Student: What is the target, and where is its site?

Tutor: It is a DUF29 domain-containing protein from Cyanophyceae, possibly just one domain. The site is largely helical and rich in acidic residues.

Student: Here is the target: MEELLILKELLHEGKVSEALELVEELEEMSKSDKLNKIFSYGIIVLLHLIKRAAEKRSTKSWETSIFNSVKQIQRTNQRPKGKGYYLQEDELLETLEDAYESALRKAALEAFEGGYTADELCNLVNQDAVIREAMDLILGREN

And the starting antibody Fv: VH: QVQLLESGAELARPGASVKLSCKASGYTSTGPIMQWVRQRPGQGLEWIGAIYLNFGATRYSQKFKGKATLTADTSSSTASMQLSSLASEDSAVYYCARKRYLWAYWGQGTSVTVSS VL: DIQMTQSPSSLSASLGGKVTITCKANQDISKLIAWYQHKPGKGPRLLIYYASTLASGISSRFSGSGSGRDYSFSISNLEPEDAATYYCLQGYTNLRTFGGGTKLEIK

The predicted pose of the binder on its target:
């Protein structure tokens, strides 16, 4: 990774302040990468929860997609060696809220064989309830 | 830092209409729902309705159907509420609120006074 | 529509004390309830969401609990700044409903 080579060079040259600034940039980039992955898997979780809520049914395929995507979110969010999480609960919630429109638009293409617009589908489904269910699955909560 | 900036106070005559606006500033990344709430003098908070800013879907409390009309302009991140056929009972402070943690962000309130 | 019955409508308490406010829904709302503080001249402030989760930046003196139809909200170690009106809000349906509010005065 070229940034690590630059970091080594700064340290060898005794440019500690510049090295620390690069470390801060690398940490922000790593968190941003985790956030983008969680966002993408969040769309998949929310998509299937929206379809399940709207159509009042589920399939083995949908339940498998939900399960696998939840596991990927959990794995992506866990810092190495038990050092906590990249996104805290409020950041996870924000990420799911940001993903919801994309999930709703995808669900509108699929639910009822595409018989509803996203506008119509959003009236059939309670966003707060769907996001709460996704949060409970990701955090391992009963309820 | 997200801020919701509401339009200024309104003074109106009975039977007139007013249009209130609420503009989001700061980081607002996706699919926001804008909520509208009022408080009449000496009364509690009343939910008026909601609008999905990016595609215009609306919901209204039954009490406010025909009274309030919610619209949005996604290019400016602005939601608007038109109140029609104003009467003295429409004198209130009107708030917008945005969904983060079940409405964590609120505007400062817009006072509407209806007097003859 | 879901009705939220909030009790009491007003309350007086002493500094350092504790108060509890309740909201009862006319149906199960599965913990989709939030609690707000409202002071004159300011927008409402979110304190608690999902029945018991403390909002970011909110003192742990505030707490919430409940399930099904019955929910409680408490403030411990009352401070002068806690004088306000408090509201519950259900988020279980797409048609939101506030409780009637509780005005808290600090003696």
């Amino acid at each position: 990774m070229e940034e690590l080579l630059i970091l080594k060079e700064l340290l060898h040259e005794g440019k500690v302040s510049e090295a620390l600034e690069l470390v801060e940039e690398l940490e922000e980039m790593s968190k941003s990468d985790k956030l983008n992955k969680i966002f993408s898997y969040g769309i998949i979780v929310l998509l299937h929860l929206i379809k399940r809520a709207a159509e009042k049914r589920s399939t083995k395929s949908w339940e498998t997609s939900i399960f696998n995507s939840v596991k990927q979110i959990q794995r992506t969010n866990q810092r190495p060696k038990g050092k906590g999480y990249y996104l805290q609960e409020d950041e996870l919630l924000e990420t799911l809220e940001d993903a919801y429109e994309s999930a709703l638009r995808k669900a509108a293409l699929e639910a009822f064989e595409g018989g509803y617009t996203a506008d119509e589908l959003c009236n059939l489904v309670n966003q707060d309830a769907v996001i709460r269910e996704a949060m409970d699955l990701i955090l391992g909560r009963e309820n | 830092q997200v801020q919701l900036l509401e339009s200024g106070a309104e003074l109106a005559r009975p039977g007139a209409s007013v249009k209130l606006s609420c503009k989001a500033s700061g980081y607002t990344s996706t699919g926001p729902i804008m909520q509208w709430v009022r408080q009449r003098p000496g009364q509690g908070l009343e939910w008026i309705g909601a609008i999905y800013l990016n595609f215009g879907a609306t919901r209204y409390s039954q009490k406010f159907k025909g009274k309030a009309t919610l619209t949005a302009d996604t290019s400016s991140s602005t939601a608007s509420m038109q109140l029609s056929s104003l009467a003295s009972e429409d004198s209130a402070v009107y708030y917008c609120a945005r969904k983060r943690y079940l409405w964590a962000y609120w505007g400062q309130g817009t006072s509407v006074t209806v007097s003859s | 529509d879901i009705q939220m019955t909030q009790s009491p409508s007003s309350l007086s308490a002493s500094l350092g004390g504790k108060v509890t406010i309740t909201c009862k829904a006319n149906q199960d709302i599965s913990k989709l309830i939030a609690w707000y503080q409202h002071k004159p001249g300011k927008g409402p402030r979110l304190l608690i969401y999902y029945a018991s989760t403390l909002a970011s930046g909110i003192s742990s003196r505030f707490s919430g609990s409940g399930s099904g139809r019955d929910y409680s909200f408490s403030i411990s170690n009352l401070e002068p700044e806690d004088a306000a009106t408090y509201y519950c809000l259900q988020g279980y349906t797409n048609l939101r409903t506030f409780g009637g509010g509780t005005k808290l005065e600090i003696k």

Tutor: Numbering runs sequentially along each chain, with antibody residues marked heavy or light. Every structure and outcome here is computed, and none is measured.

Student: What about heavy p.Thr30Ser with p.Phe55Leu?

Tutor: In CDR-H1, Thr30 hydrogen-bonds to target Asp98; in CDR-H2, Phe55 lies against target Glu101, Leu104, Arg105, Ala118 and Asp119. The predicted effect is positive, making this candidate the current lead. Heavy residues 29 and 30 lose their Asp98 hydrogen bonds, while Leu55 meets target Ala118, Asp119 and Cys122. Leucine may fit better, but the substitutions are not separated.

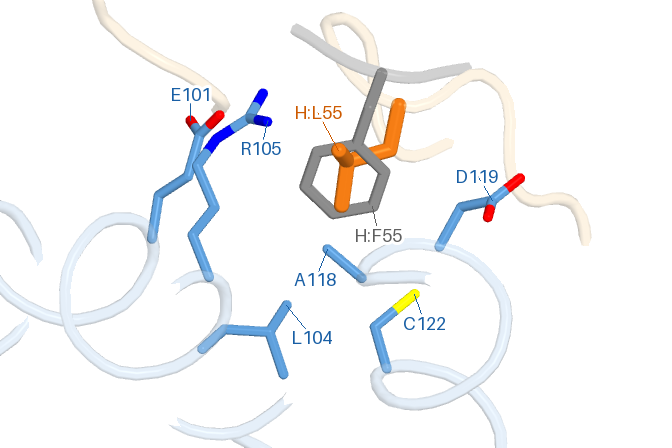
Heavy p.Phe55Leu, old side chain gray and new orange, with target Glu101, Leu104, Arg105, Ala118, Asp119 and Cys122 in blue. Each close-up shows one of several predicted models, with close polar atoms joined by dashes; only those that persist from model to model count as bonds in the text.

Student: And heavy p.Leu102Ile with light p.Tyr49Phe?

Tutor: Leu102, in CDR-H3, touches target Asp128, and framework Tyr49 touches target Leu93. The candidate scores level with the current lead, which stays. Ile102 meets target Asp90, heavy Tyr101 loses a hydrogen bond there, and Phe49 keeps Leu93, suggesting the hydroxyl is dispensable.

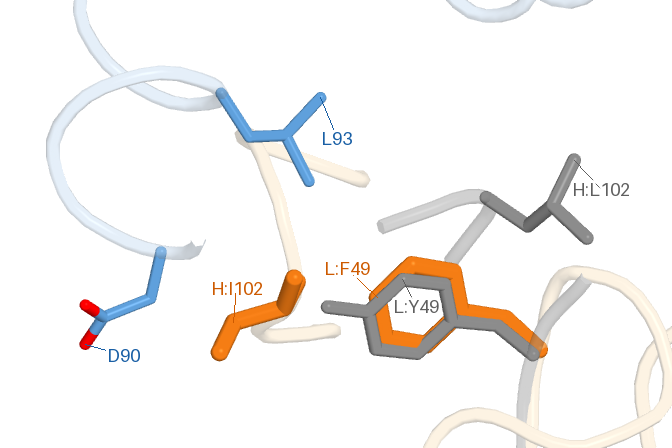
Heavy p.Leu102Ile and light p.Tyr49Phe near target Asp90 and Leu93, with the old binder overlaid on the new pose.

Student: Heavy p.Arg100Pro with light p.Thr53Val?

Tutor: Arg100 forms salt bridges with target Glu97 and Asp98 and hydrogen-bonds to Glu94's backbone; Thr53 grazes target Glu89 and Arg141. The predicted effect is neutral, so neither is kept. Pro100 only brushes Glu97, Val53 has no lasting contact, and heavy Tyr101 loses several. Those salt bridges may contribute little overall.

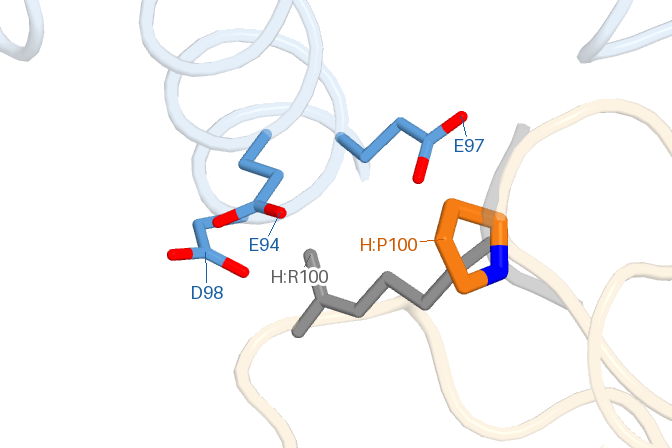
Heavy p.Arg100Pro near target Glu94, Glu97 and Asp98.

Student: Heavy p.Leu55Tyr with p.Ala57His?

Tutor: Leu55 rests on target Ala118, Asp119 and Cys122, and Ala57 on Asp119. This is a far poorer predicted binder, with no reliable placement on the target. Two larger side chains may crowd CDR-H2.

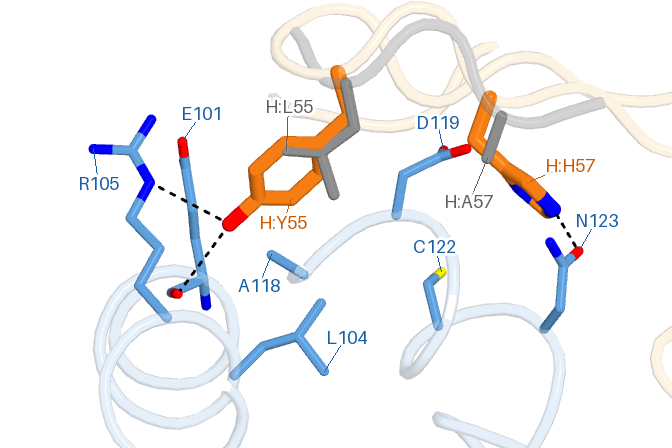
Heavy p.Leu55Tyr and p.Ala57His near target Ala118, Asp119 and Cys122.

Student: Heavy p.Arg100Lys with light p.Tyr49Ile?

Tutor: Arg100 engages target Glu94, Glu97 and Asp98, while Tyr49 covers target Leu93. The candidate scores below the current lead. Lys100 pairs only with Glu94, and Ile49 hardly reaches Leu93. Since proline is tolerated at heavy 100, the lost ring is the likelier cause.

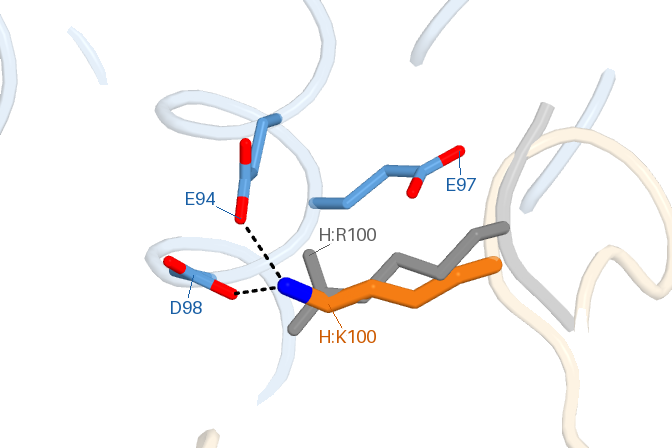
Heavy p.Arg100Lys near target Glu94, Glu97 and Asp98.

Student: Heavy p.Leu55Gln with light p.Tyr92Gln?

Tutor: Leu55 sits by target Ala118, Asp119 and Cys122; Tyr92, in CDR-L3, hydrogen-bonds through its backbone to target Asn126. The predicted effect is strongly negative, and the binding position becomes uncertain. Heavy 55 may need a nonpolar group, though either substitution could be responsible.

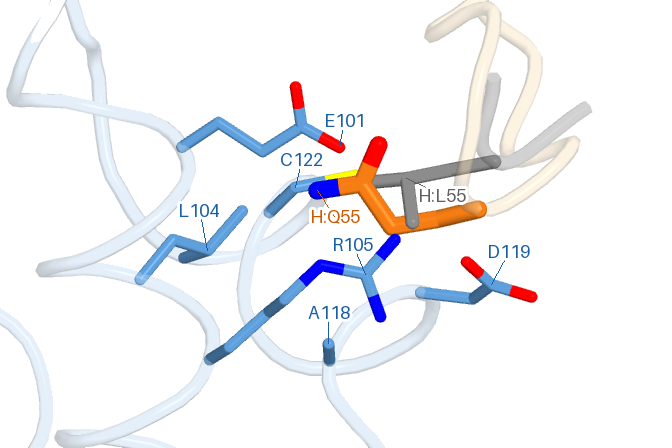
Heavy p.Leu55Gln near target Ala118, Asp119 and Cys122.

Student: Heavy p.Lys99Gln alone?

Tutor: Lys99, in CDR-H3, touches target Gln127 and forms a salt bridge with Asp128. The result is a better predicted binder and becomes the current lead. Gln99 merely skims target Glu97 and Gln127, so contacts don't explain the gain. Perhaps burying lysine's charge costs more than the bridge repays.

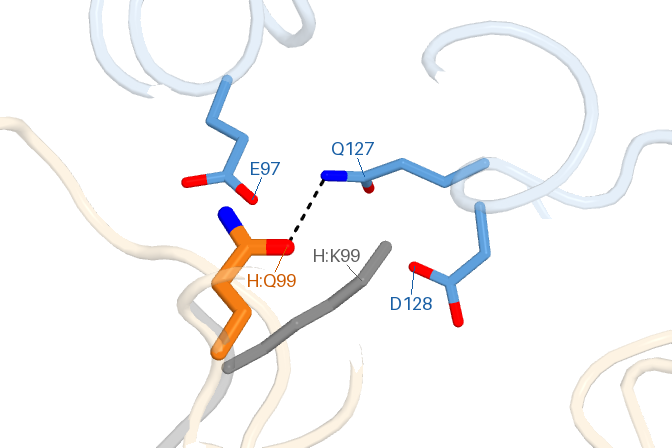
Heavy p.Lys99Gln near target Glu97, Gln127 and Asp128.

Student: Heavy p.Ala57Gln with light p.Tyr50Glu?

Tutor: Ala57 abuts target Asp119, and Tyr50, in CDR-L2, leans on target Arg132. The candidate scores far below the current lead, without a dependable pose. Glutamine may be too bulky, or glutamate a poor replacement for a ring against arginine.

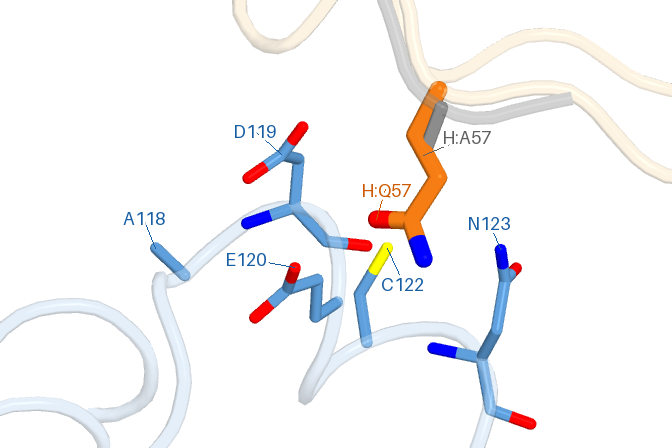
Heavy p.Ala57Gln, overlaid on the earlier design's pose, near target Ala118, Asp119 and Cys122.

Student: Heavy p.Leu55Pro?

Tutor: Leu55 contacts target Ala118, Asp119 and Cys122. Here the predicted effect is negative. Pro55 keeps the first two but misses Cys122, and light Ser30 loses its backbone hydrogen bond to target Arg132. Proline may be too short or too rigid.

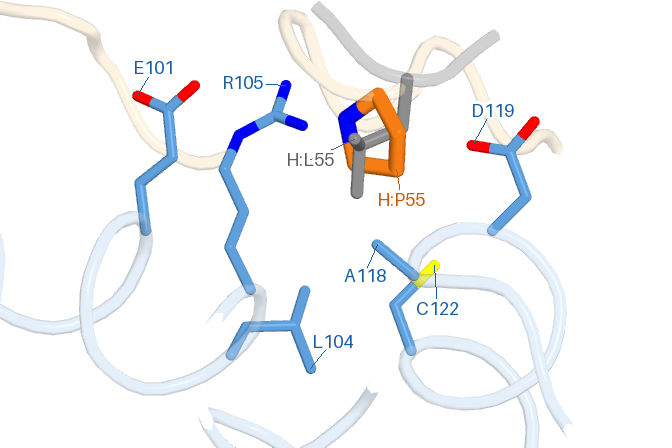
Heavy p.Leu55Pro near target Ala118, Asp119 and Cys122.

Student: Heavy p.Gln99Glu with p.Tyr101Gly?

Tutor: Gln99 skims target Glu97 and Gln127; Tyr101 presses on target Leu93 and hydrogen-bonds through its backbone to Glu97. The pair gives a poorer predicted binder. Gly101 keeps that bond but loses Leu93, and Glu99 sits near target Asp128, also negative. Lost packing and repulsion plausibly outweigh a new bond from heavy Gly31 to target Glu101.

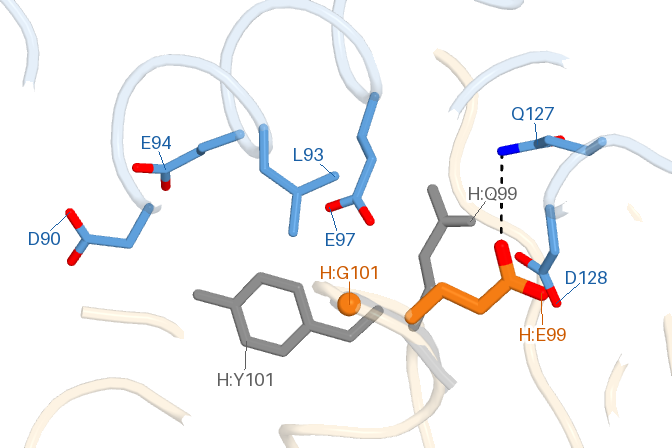
Heavy p.Tyr101Gly and p.Gln99Glu near target Leu93, Glu97 and Asp128.

Student: Heavy p.Tyr101Phe with light p.Leu32Asp?

Tutor: Tyr101 contacts target Leu93 and Glu97; Leu32, in CDR-L1, nestles against target Ala129 and Arg132. The predicted effect is heavily negative. Phe101 retains both contacts, while Asp32 trades packing for a salt bridge with Arg132. Heavy Arg100 loses its bridge to Glu97, and heavy Leu102 leaves target Asp128. Suspicion falls on placing charge at a nonpolar contact.

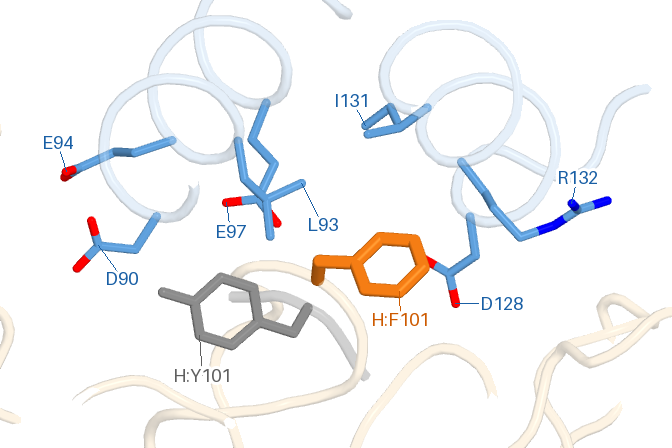
Heavy p.Tyr101Phe near target Leu93, Glu97 and Arg132.

Student: Light p.Leu32Tyr?

Tutor: Leu32 fits against target Ala129 and Arg132. Tyrosine scores far below the current lead, and no trustworthy pose emerges. The space probably cannot take the larger ring.

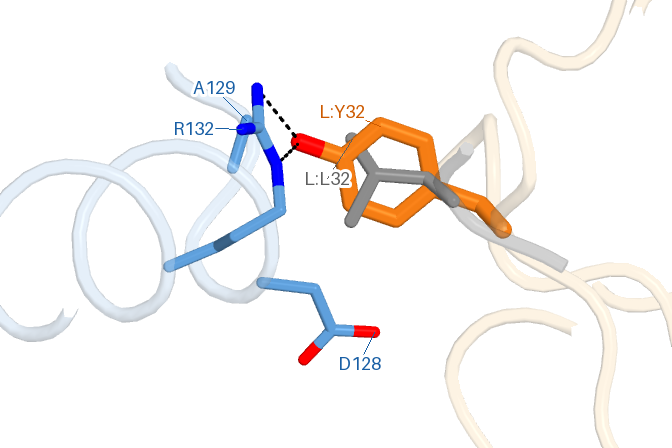
Light p.Leu32Tyr near target Asp128, Ala129 and Arg132.

Student: Heavy p.Gly31Arg with p.Ile33Lys?

Tutor: Both lie in CDR-H1: Gly31 has no persistent contact, and Ile33 grazes target Gln127. This candidate is a much poorer predicted binder, with its placement unresolved. Long, charged side chains may disrupt the loop, despite the acidic site.

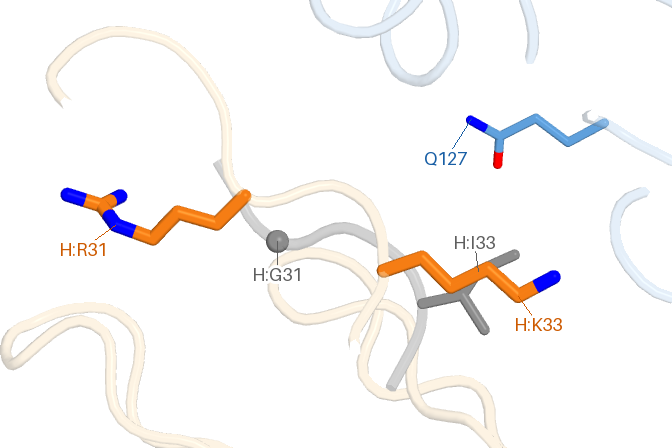
Heavy p.Gly31Arg and p.Ile33Lys with target Gln127.

Student: Heavy p.Tyr27Val with p.Gln99Arg?

Tutor: Tyr27 makes no regular target contact; Gln99 brushes target Glu97 and Gln127. Together they score below the current lead. Val27 makes none either, while Arg99 forms a salt bridge with target Asp128 and heavy Leu102 loses that residue. Charge again seems unhelpful at heavy 99, although Val27 could affect its own loop.

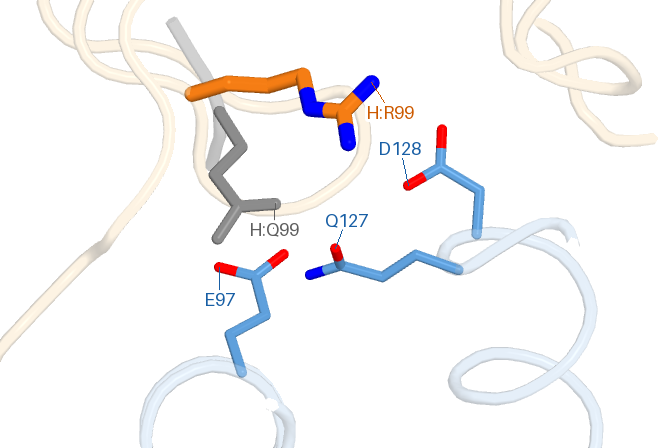
Heavy p.Gln99Arg near target Glu97, Gln127 and Asp128.

Student: Heavy p.Ile33Leu with p.Arg100Leu?

Tutor: Ile33 grazes target Gln127; Arg100 lies along target Glu94 and Glu97, with salt bridges to Glu97 and Asp98. The predicted effect is positive, and this becomes the current lead. Leu33 still only grazes Gln127, Leu100 rests on Glu94, and heavy Leu102 leaves target Asp128. Heavy Tyr52 gains a hydrogen bond to Gln127, and the heavy Asn54 and Leu55 backbones bond to target Glu101. CDR-H2 may be seated better.

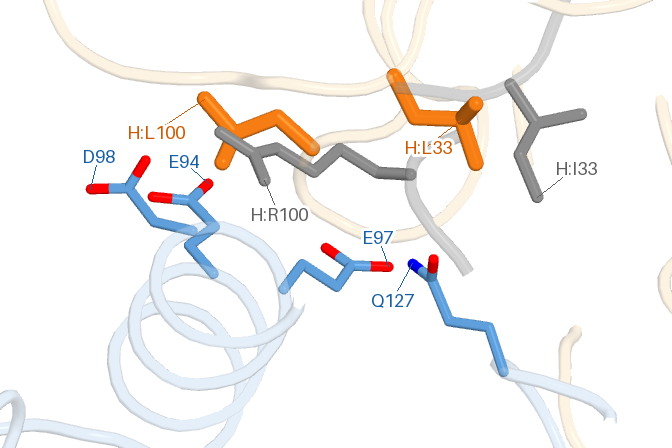
Heavy p.Arg100Leu and p.Ile33Leu near target Glu94, Glu97, Asp98 and Gln127.

Student: And heavy p.Leu100Arg?

Tutor: Leu100 rests on target Glu94. Restoring arginine scores about even with the current lead, so leucine stays. Arg100 adds salt bridges to target Glu94 and Asp98 without evident benefit, suggesting that heavy p.Ile33Leu drives the preceding gain.

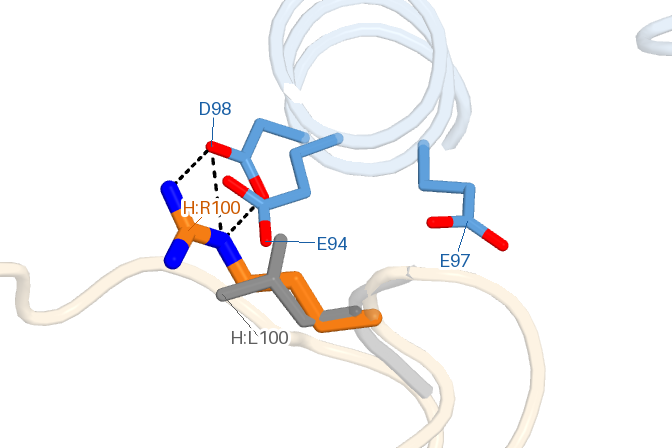
Heavy p.Leu100Arg near target Glu94, Glu97 and Asp98.

Student: Which design comes out best?

Tutor: The one carrying heavy p.Thr30Ser, p.Ile33Leu, p.Phe55Leu, p.Lys99Gln and p.Arg100Leu. It is a far better predicted binder than the start, with a confidently modelled interface.

Its sequence is: VH: QVQLLESGAELARPGASVKLSCKASGYTSSGPLMQWVRQRPGQGLEWIGAIYLNLGATRYSQKFKGKATLTADTSSSTASMQLSSLASEDSAVYYCARQLYLWAYWGQGTSVTVSS VL: DIQMTQSPSSLSASLGGKVTITCKANQDISKLIAWYQHKPGKGPRLLIYYASTLASGISSRFSGSGSGRDYSFSISNLEPEDAATYYCLQGYTNLRTFGGGTKLEIK

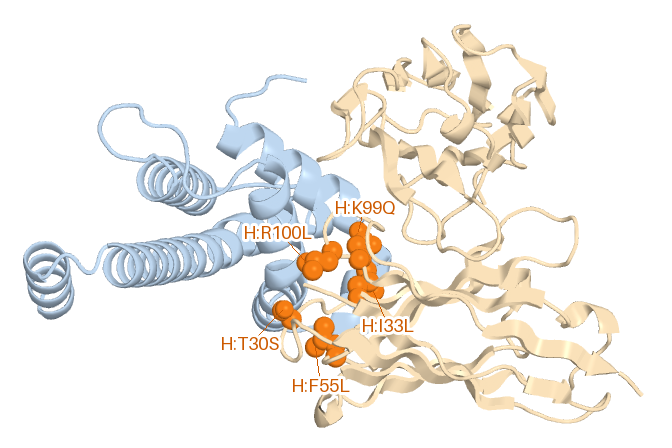
The final complex, target pale blue and binder pale orange, with side chains differing from the start as orange spheres.

Student: So what does this target want?

Tutor: The predictions favor fit over added charge. In CDR-H2, they favor leucine at heavy 55, against target Glu101, Leu104, Arg105 and Ala118, and apparently a small residue at heavy 57, beside Asp119. Heavy Tyr52, Asn54 and Arg59 add hydrogen bonds to target Gln127, Glu101 and Asn123, respectively.

They also favor leucine at heavy 33 and neutral glutamine at heavy 99, which in the final model hydrogen-bonds to target Asp128. Heavy 100 accepts leucine or arginine.

Light 32 suits a midsized nonpolar side chain against target Ala129 and Arg132. Rings appear useful at heavy 101 and light 49, over target Leu93, and at light 50, on Arg132, though that evidence comes from paired substitutions. CDR-L3 holds target Asn126 through its backbone and Asp128 through light Arg96.

The predictions argue against proline at heavy 55 and tyrosine at light 32. Less certainly, they discourage bulk at heavy 57, polar groups at heavy 55, and charge at heavy 31, 33 and 99 or light 32, even where a salt bridge can form.